Nanobody mutations against a bacterial URI domain endonuclease

A phenylalanine on a helix of the target, a putative bacterial endonuclease containing a URI domain, was the landmark of this site, and the starting nanobody gathered aliphatic CDR3 side chains around its ring. All structures and outcomes here are a model's predictions, plausible but never checked by measurement.

Target sequence: MWYVYILRSVDFPDQEYTGSTADLKQRFAAHNAGKSTHTAKFAPWDLLWYCAFPDKHKALEFETYLKSHSGRAFASKRLVQPKLDPGSPASRQIDSE

Starting nanobody: EVQLVESGGGVVQPGGSLRLSCAASGFTFSENVMYWYRQAAGIERELIAAIGPDGSTNYVDSVKGRFTISRDNSENTMYLQMNSLRAEDTGLYYCATLDVRNLLNSRLYWGQGTLVTVSS

In silico complex, binder last:
Amino acid sequence: MWYVYILRSVDFPDQEYTGSTADLKQRFAAHNAGKSTHTAKFAPWDLLWYCAFPDKHKALEFETYLKSHSGRAFASKRLVQPKLDPGSPASRQIDSE
Amino acid sequence: EVQLVESGGGVVQPGGSLRLSCAASGFTFSENVMYWYRQAAGIERELIAAIGPDGSTNYVDSVKGRFTISRDNSENTMYLQMNSLRAEDTGLYYCATLDVRNLLNSRLYWGQGTLVTVSS
């Protein structure tokens, strides 16, 4: 099984990361330990969403789609909560900070 | 129930050293990523160091080379060795862990904090 997933930084809610992996639990722990230079700066990460593919190639194609302009729009509307969650204090104020 | 208790804070002169401890219970300590955060007055908490289950470490640039995070899984305790302390290191220091028991419902758990004051 291959997984495609979306992370959001706990401390920097504007920062999202999309990836794929054969071992989701291990990859999530690695991102949160700072073992990847792409994600270390914004740890810790919350796992917002994931899906599974039997086929690696299909997983990589979907990861590529989710990283595109239209894929990010799709994920924002259909897969994940907006970064301006109702519980976020001053989140509209923060959008220009 | 997850519990995190920090200790070792105090008053120290610039250039001095302190060692913070975080005693953990209520989860499988050896399998979790552990964090140190700090909070200066009037500022949001900031992550300063992380240590993974395998002992791998990461630091923010402002503390790299001065602070060392470590863990003792047999005592369920994490440490932060702080050397070459500066006035800007003053603040409340929190330990934290990410509860990953439910991947999609993970949450960050916090201790109460220990105060570090670097006064000149």

Numbering runs sequentially along each chain and follows no antibody scheme. The phenylalanine, target F28, met binder L98, V100 and L103. In CDR1, V33 and Y35 engaged target N32, while CDR2 lay against target G34 and K35. From the framework, Y37 hydrogen-bonded to target D11, and binder L47 rested on target A43. Each mutant was made from, and compared with, the parent sequence, meaning the best nanobody up to that point.

1. L98→K, in CDR3, was predicted to boost binding. The leucine had leaned on target F28. The lysine instead lay along target N32, hydrogen-bonded to the backbone of W45 and formed a salt bridge with D46, suggesting that a long, positively charged side chain suited this polar spot. Binder V100 also gained contact with target A29 and N32, and binder L103 with target K25. The mutation was carried forward.

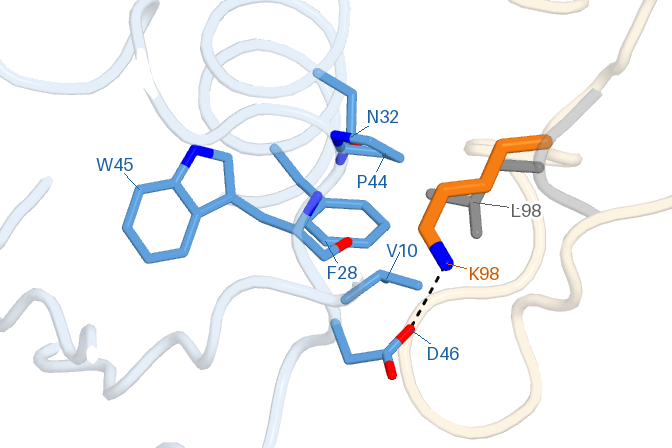
L98→K among target V10, F28, N32, P44, W45 and D46, with the old side chain gray, the new one orange and target residues blue. These views use one predicted model apiece and draw its polar contacts as dashes; the text follows the consensus of the predictions, so the two can differ.

2. N58→D, in CDR2, made the nanobody far less likely to bind, by the model. The asparagine had rested against target G34, and the mutant could not be placed reliably. Aspartate is nearly the same size, so its charge or the loss of the amide was the likely cause.

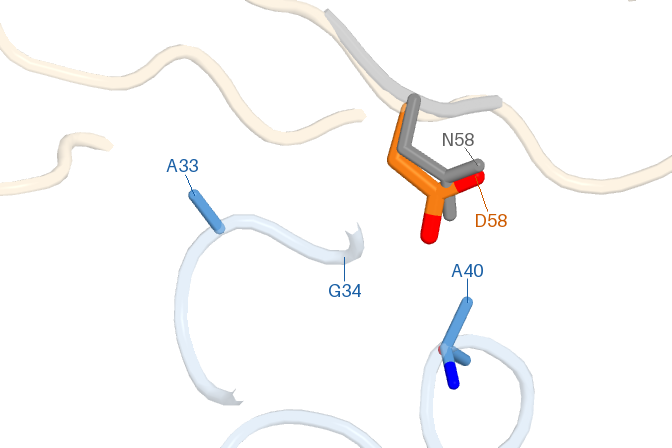
N58→D laid onto the parent's pose, beside target A33, G34 and A40.

3. Predicted affinity was lower with S56→D, also in CDR2. The aspartate kept the serine's contact with target K35 and added a salt bridge to it. Binder D54 already paired with that lysine, so another acid may have cost more in repulsion and lost hydration than it returned.

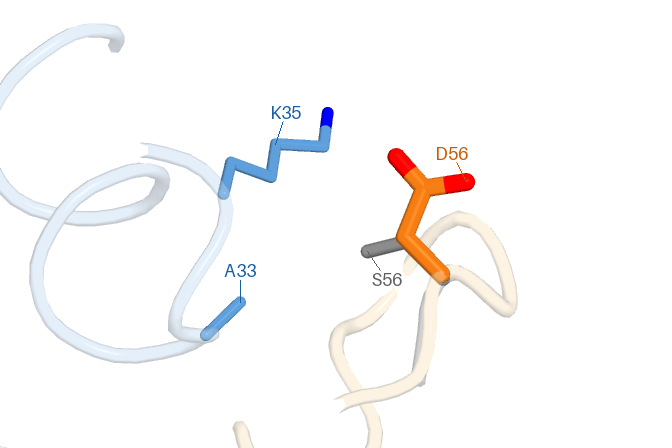
S56→D with target A33 and K35.

4. N102→R, in CDR3, left predicted binding about the same. The asparagine had no consistent partner and the arginine only grazed target F28, so the position appeared to contribute little. The parent sequence kept N102.

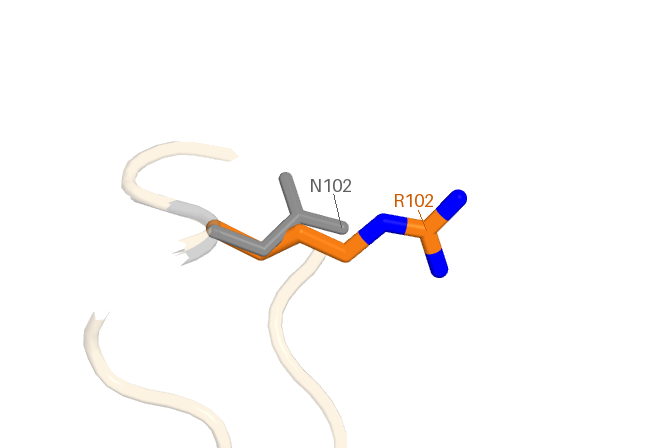
N102→R, with no target residue close enough to draw.

5. L108→R, late in CDR3, was expected to hurt binding badly. The leucine had sat against target P44, whereas the arginine merely brushed target V10. Binder Y35 lost its hydrogen bonds to target N32, as did Y37 its bond to target D11. New contacts, including a salt bridge from binder E31 to target K25, apparently could not compensate.

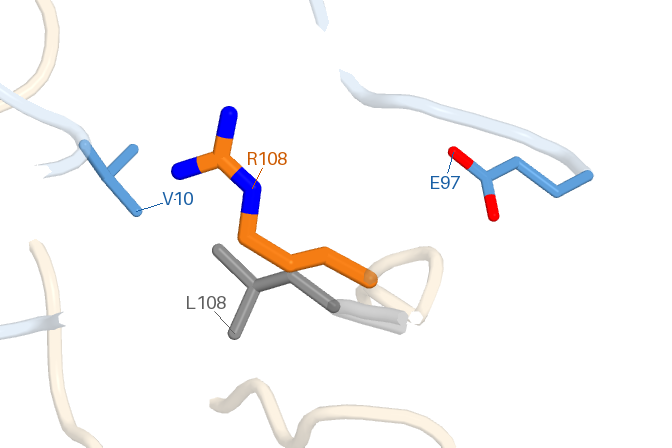
L108→R near target V10 and E97, with the old binder laid onto the new pose.

6. The CDR1 mutation Y35→S was predicted to diminish binding. Tyrosine had hydrogen-bonded to the side chain and backbone of target N32 while touching P44, but serine scarcely reached N32. The pose shifted, and binder Y37 left target D11 for A43 and P44. The tyrosine's reach probably helped set the nanobody's orientation.

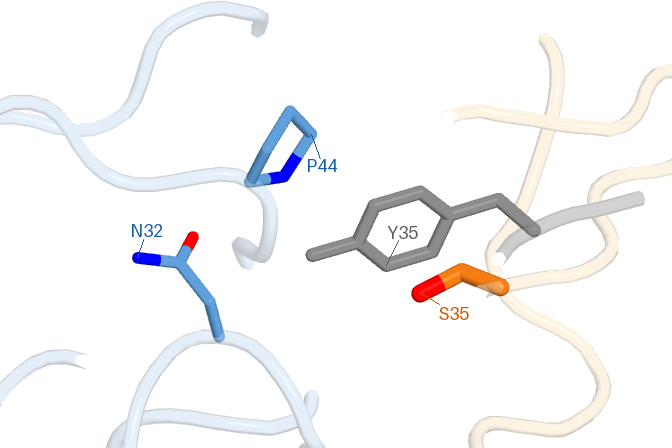
Y35→S with target N32 and P44.

7. With L108→H, the nanobody was less likely to bind, by the model. Histidine preserved the contact with target P44 and added V10, but binder K98 came away from target N32. A polar ring may have matched these nonpolar neighbours less well than leucine did.

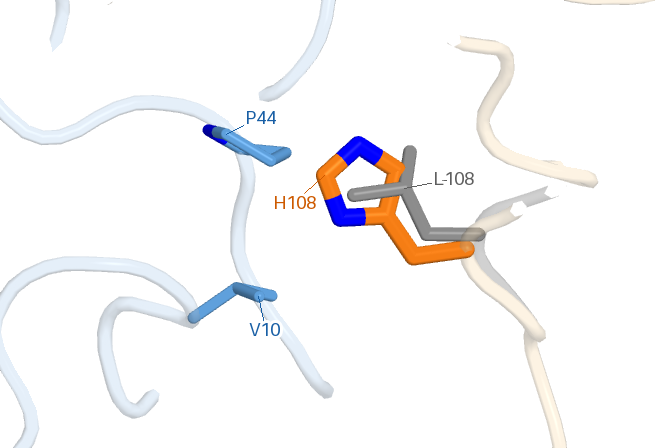
L108→H beside target V10 and P44.

8. L103→K, in CDR3, lowered predicted affinity sharply. The leucine had nestled among target L24, K25, F28 and L47, and the mutant yielded no dependable pose. A charge was presumably unwelcome in this largely hydrophobic patch, especially a positive one next to target K25.

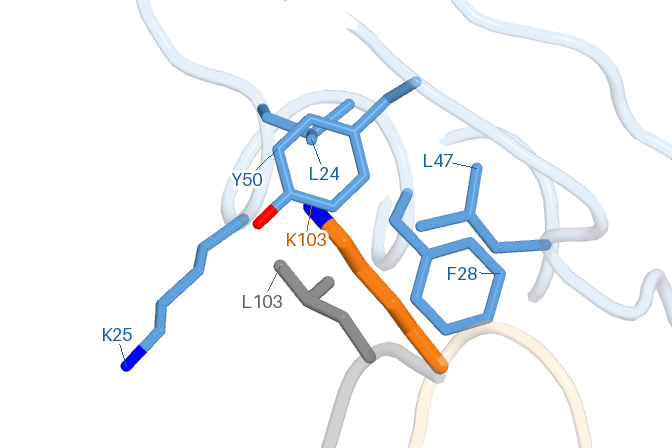
L103→K laid onto the parent's pose, among target L24, K25, F28, L47 and Y50.

9. K98→F was predicted to diminish binding greatly, and the model settled on no trustworthy arrangement. Phenylalanine could supply neither the lysine's hydrogen bond to target W45 nor its salt bridge with target D46. Since the original leucine had docked without either, the ring's rigid bulk probably added to the damage.

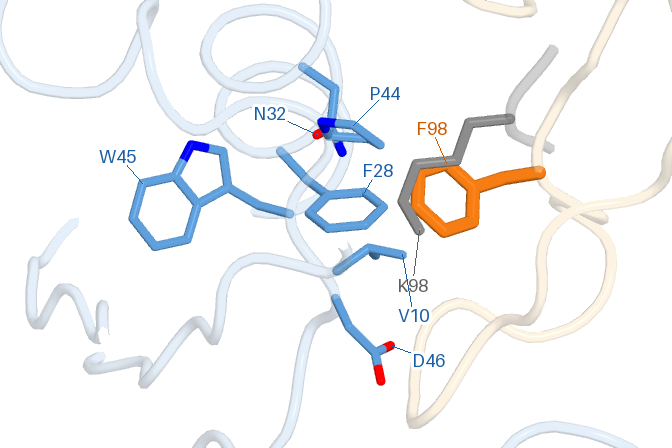
K98→F with target F28, N32, W45 and D46.

10. R101→L, in CDR3, was expected to help binding. Both side chains made only glancing contact with target K25, so the contacts did not explain the gain. Removing a positive charge near that lysine may have relieved some repulsion. L101 joined K98 in the parent sequence.

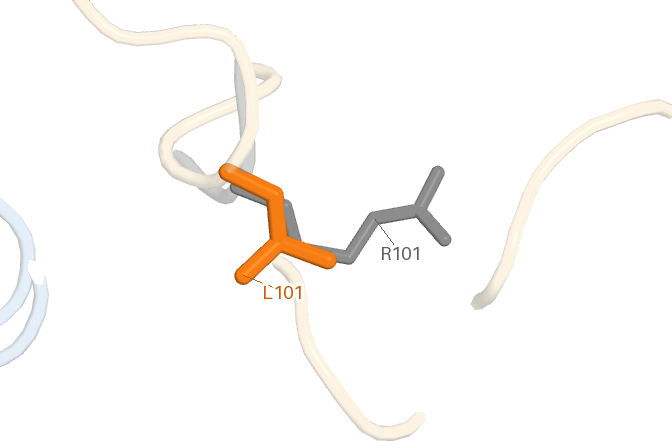
R101→L, with no target residue near enough to be shown.

11. Predicted affinity fell with V100→M, in CDR3. Valine had fitted against target F28, A29 and N32, and methionine traded N32 for K25. Despite gains elsewhere, binder L103 lost target L47 and binder S106 lost target F28, suggesting that the longer side chain unseated the rest of the loop.

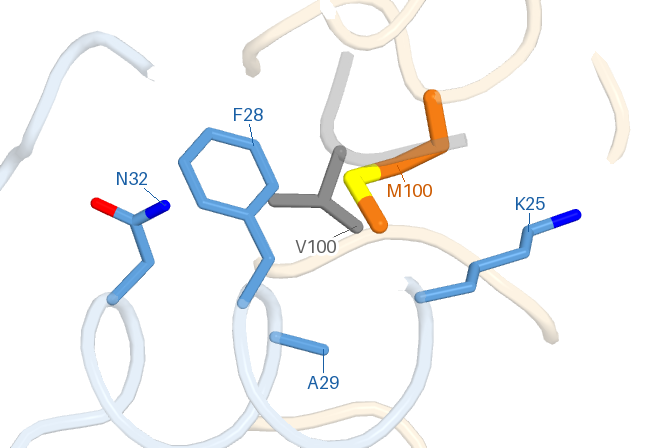
V100→M against target K25, F28, A29 and N32.

12. L104→F, in CDR3, was expected to hurt binding. The phenylalanine touched target L47 and Y50, just as the leucine had. The larger side chain found no new partner on this strand, but the contacts gave no clear reason for the decline.

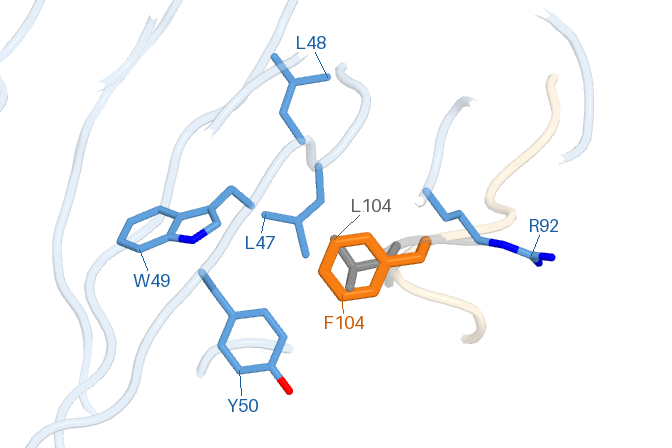
L104→F with target L47, L48, W49, Y50 and R92.

13. D54→W, in CDR2, gave a much lower predicted affinity. The salt bridge with target K35 disappeared, and the tryptophan lay against target Q26 and A29 instead. Aromatic contact with the helix seemed a poor substitute for the charge pair.

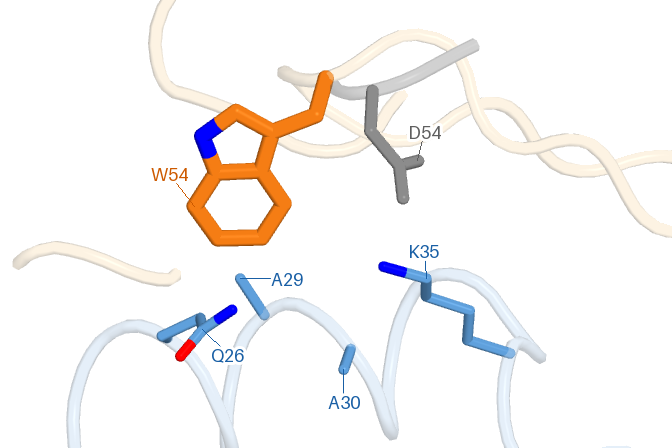
D54→W near target Q26, A29, A30 and K35.

14. The V100→S mutant was less likely to bind, by the model. Serine held none of the valine's contacts with target F28, A29 and N32. Binder Y35 also lost a hydrogen bond to target N32, and binder L103 and S106 parted from target L47 and F28, respectively. Together with the methionine result, this pointed to a need for a compact hydrophobic side chain.

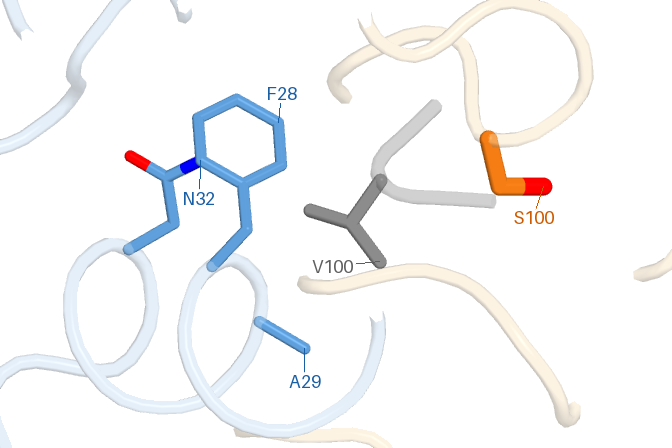
V100→S with target F28, A29 and N32.

15. K98→Q was expected to hurt binding severely. Glutamine kept the hydrogen bond to the target W45 backbone and made another to N32, but had no charge to pair with D46. Binder Y35 lost its own hydrogen bonds to target N32, and binder V100 left target F28. Beyond forfeiting the salt bridge, the amide may have competed with the tyrosine.

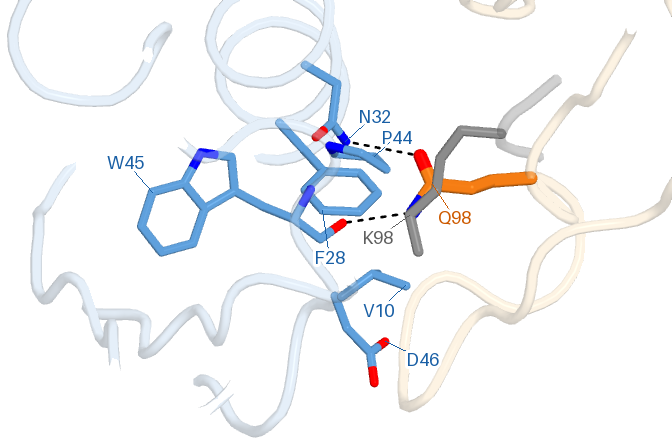
K98→Q among target F28, N32, P44, W45 and D46.

16. Predicted affinity was higher with P53→L, in CDR2. Proline had made no lasting contact, and leucine only skimmed target A29. So light a touch hardly accounted for the gain, and freeing the loop from proline's backbone constraint may have contributed. L53 was carried forward with K98 and L101.

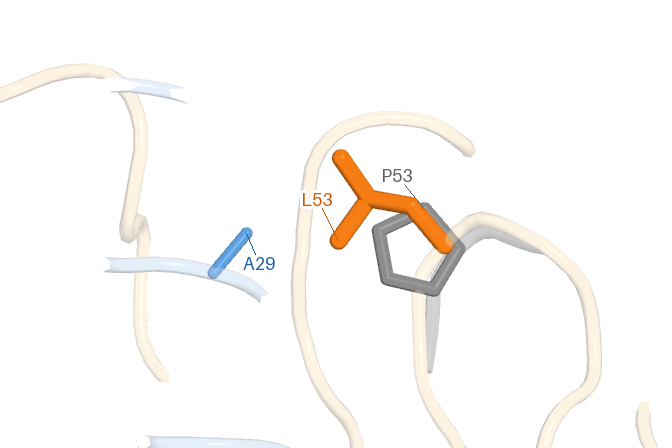
P53→L beside target A29.

17. N58→D, repeated in the updated parent sequence, was again predicted to diminish binding greatly. This time the mutant could be placed: aspartate touched target G34 as asparagine had, while binder Y35 lost its packing against target N32. That modest change left the size of the drop unexplained, though a negative charge near the target's backbone carbonyls could have been costly.

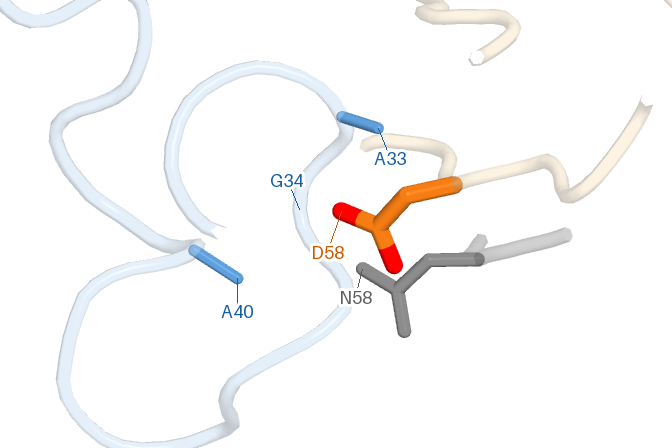
N58→D with target A33, G34 and A40.

18. L104→F, also repeated, once more lowered predicted affinity. The ring now reached target W49 as well as L47 and Y50, and binder L108 picked up target V10, while binder L101 lost target K25. With or without the extra contact, the aromatic ring seemed to fit less well than leucine.

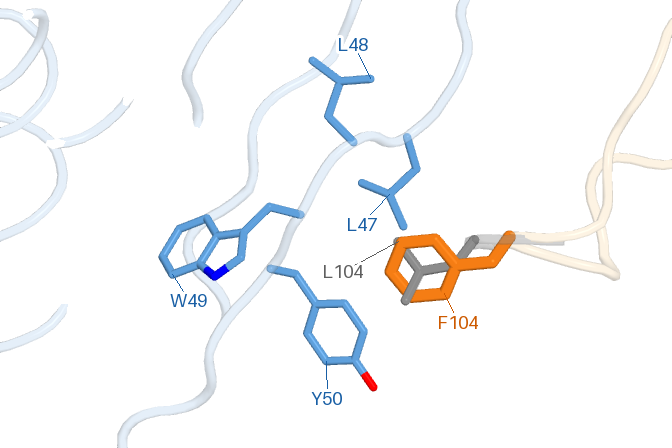
L104→F along target L47, L48, W49 and Y50.

19. L108→I was expected neither to help nor to hurt appreciably. Isoleucine made only faint contact with target V10 and P44, where leucine had rested on P44. Set beside arginine and histidine, it suggested that aliphatic character mattered more here than a snug fit. L108 was retained.

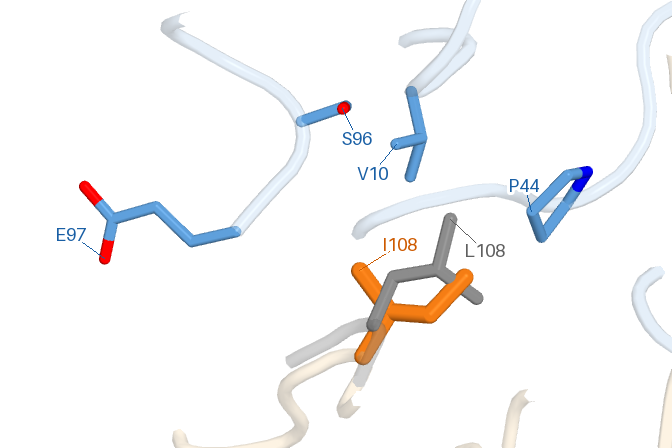
L108→I near target V10, P44, S96 and E97.

The best design combined P53→L, L98→K and R101→L. Its predicted affinity was far higher than that of the starting nanobody, and its interface was modelled with confidence.

Final nanobody: EVQLVESGGGVVQPGGSLRLSCAASGFTFSENVMYWYRQAAGIERELIAAIGLDGSTNYVDSVKGRFTISRDNSENTMYLQMNSLRAEDTGLYYCATKDVLNLLNSRLYWGQGTLVTVSS

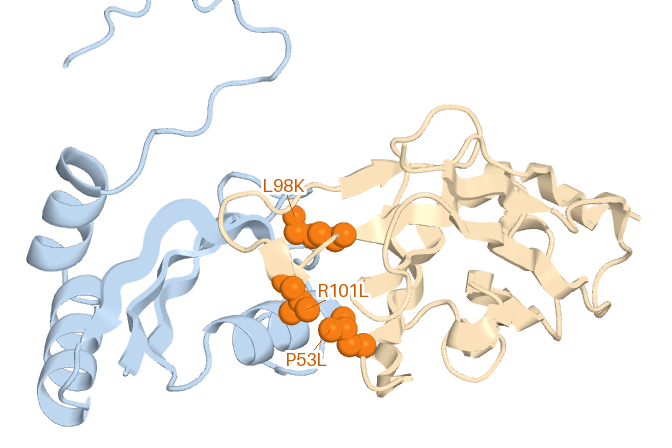
The whole final complex, with the target pale blue, the binder pale orange and the side chains that differ from the start as orange spheres.

The predictions favored a binder that covered target F28 and its surroundings with moderately sized aliphatic side chains: V100 against the helix, L103 between helix and strand, and L104 on target L47 and Y50. Binder position 108, near target P44, accepted leucine or isoleucine. Around this hydrophobic centre, the model preferred specific polar pairings: binder K98 with target D46 and the W45 backbone, binder Y35 with target N32, and binder D54 with target K35. Binder Y37 was never mutated, but mutants that lost its hydrogen bond to target D11 fared worse. At the rim, leucines at binder positions 53 and 101 were favored despite light contact.

The predictions argued against acids at binder positions 56 and 58, positive charges at 103 and 108, and aromatic replacements at 54, 98 and 104. They also disfavored shortening Y35, neutralizing K98, or exchanging V100 for a longer or a polar residue. An added contact or salt bridge was not enough to raise predicted affinity, particularly when it disturbed the existing interactions with target F28 and N32.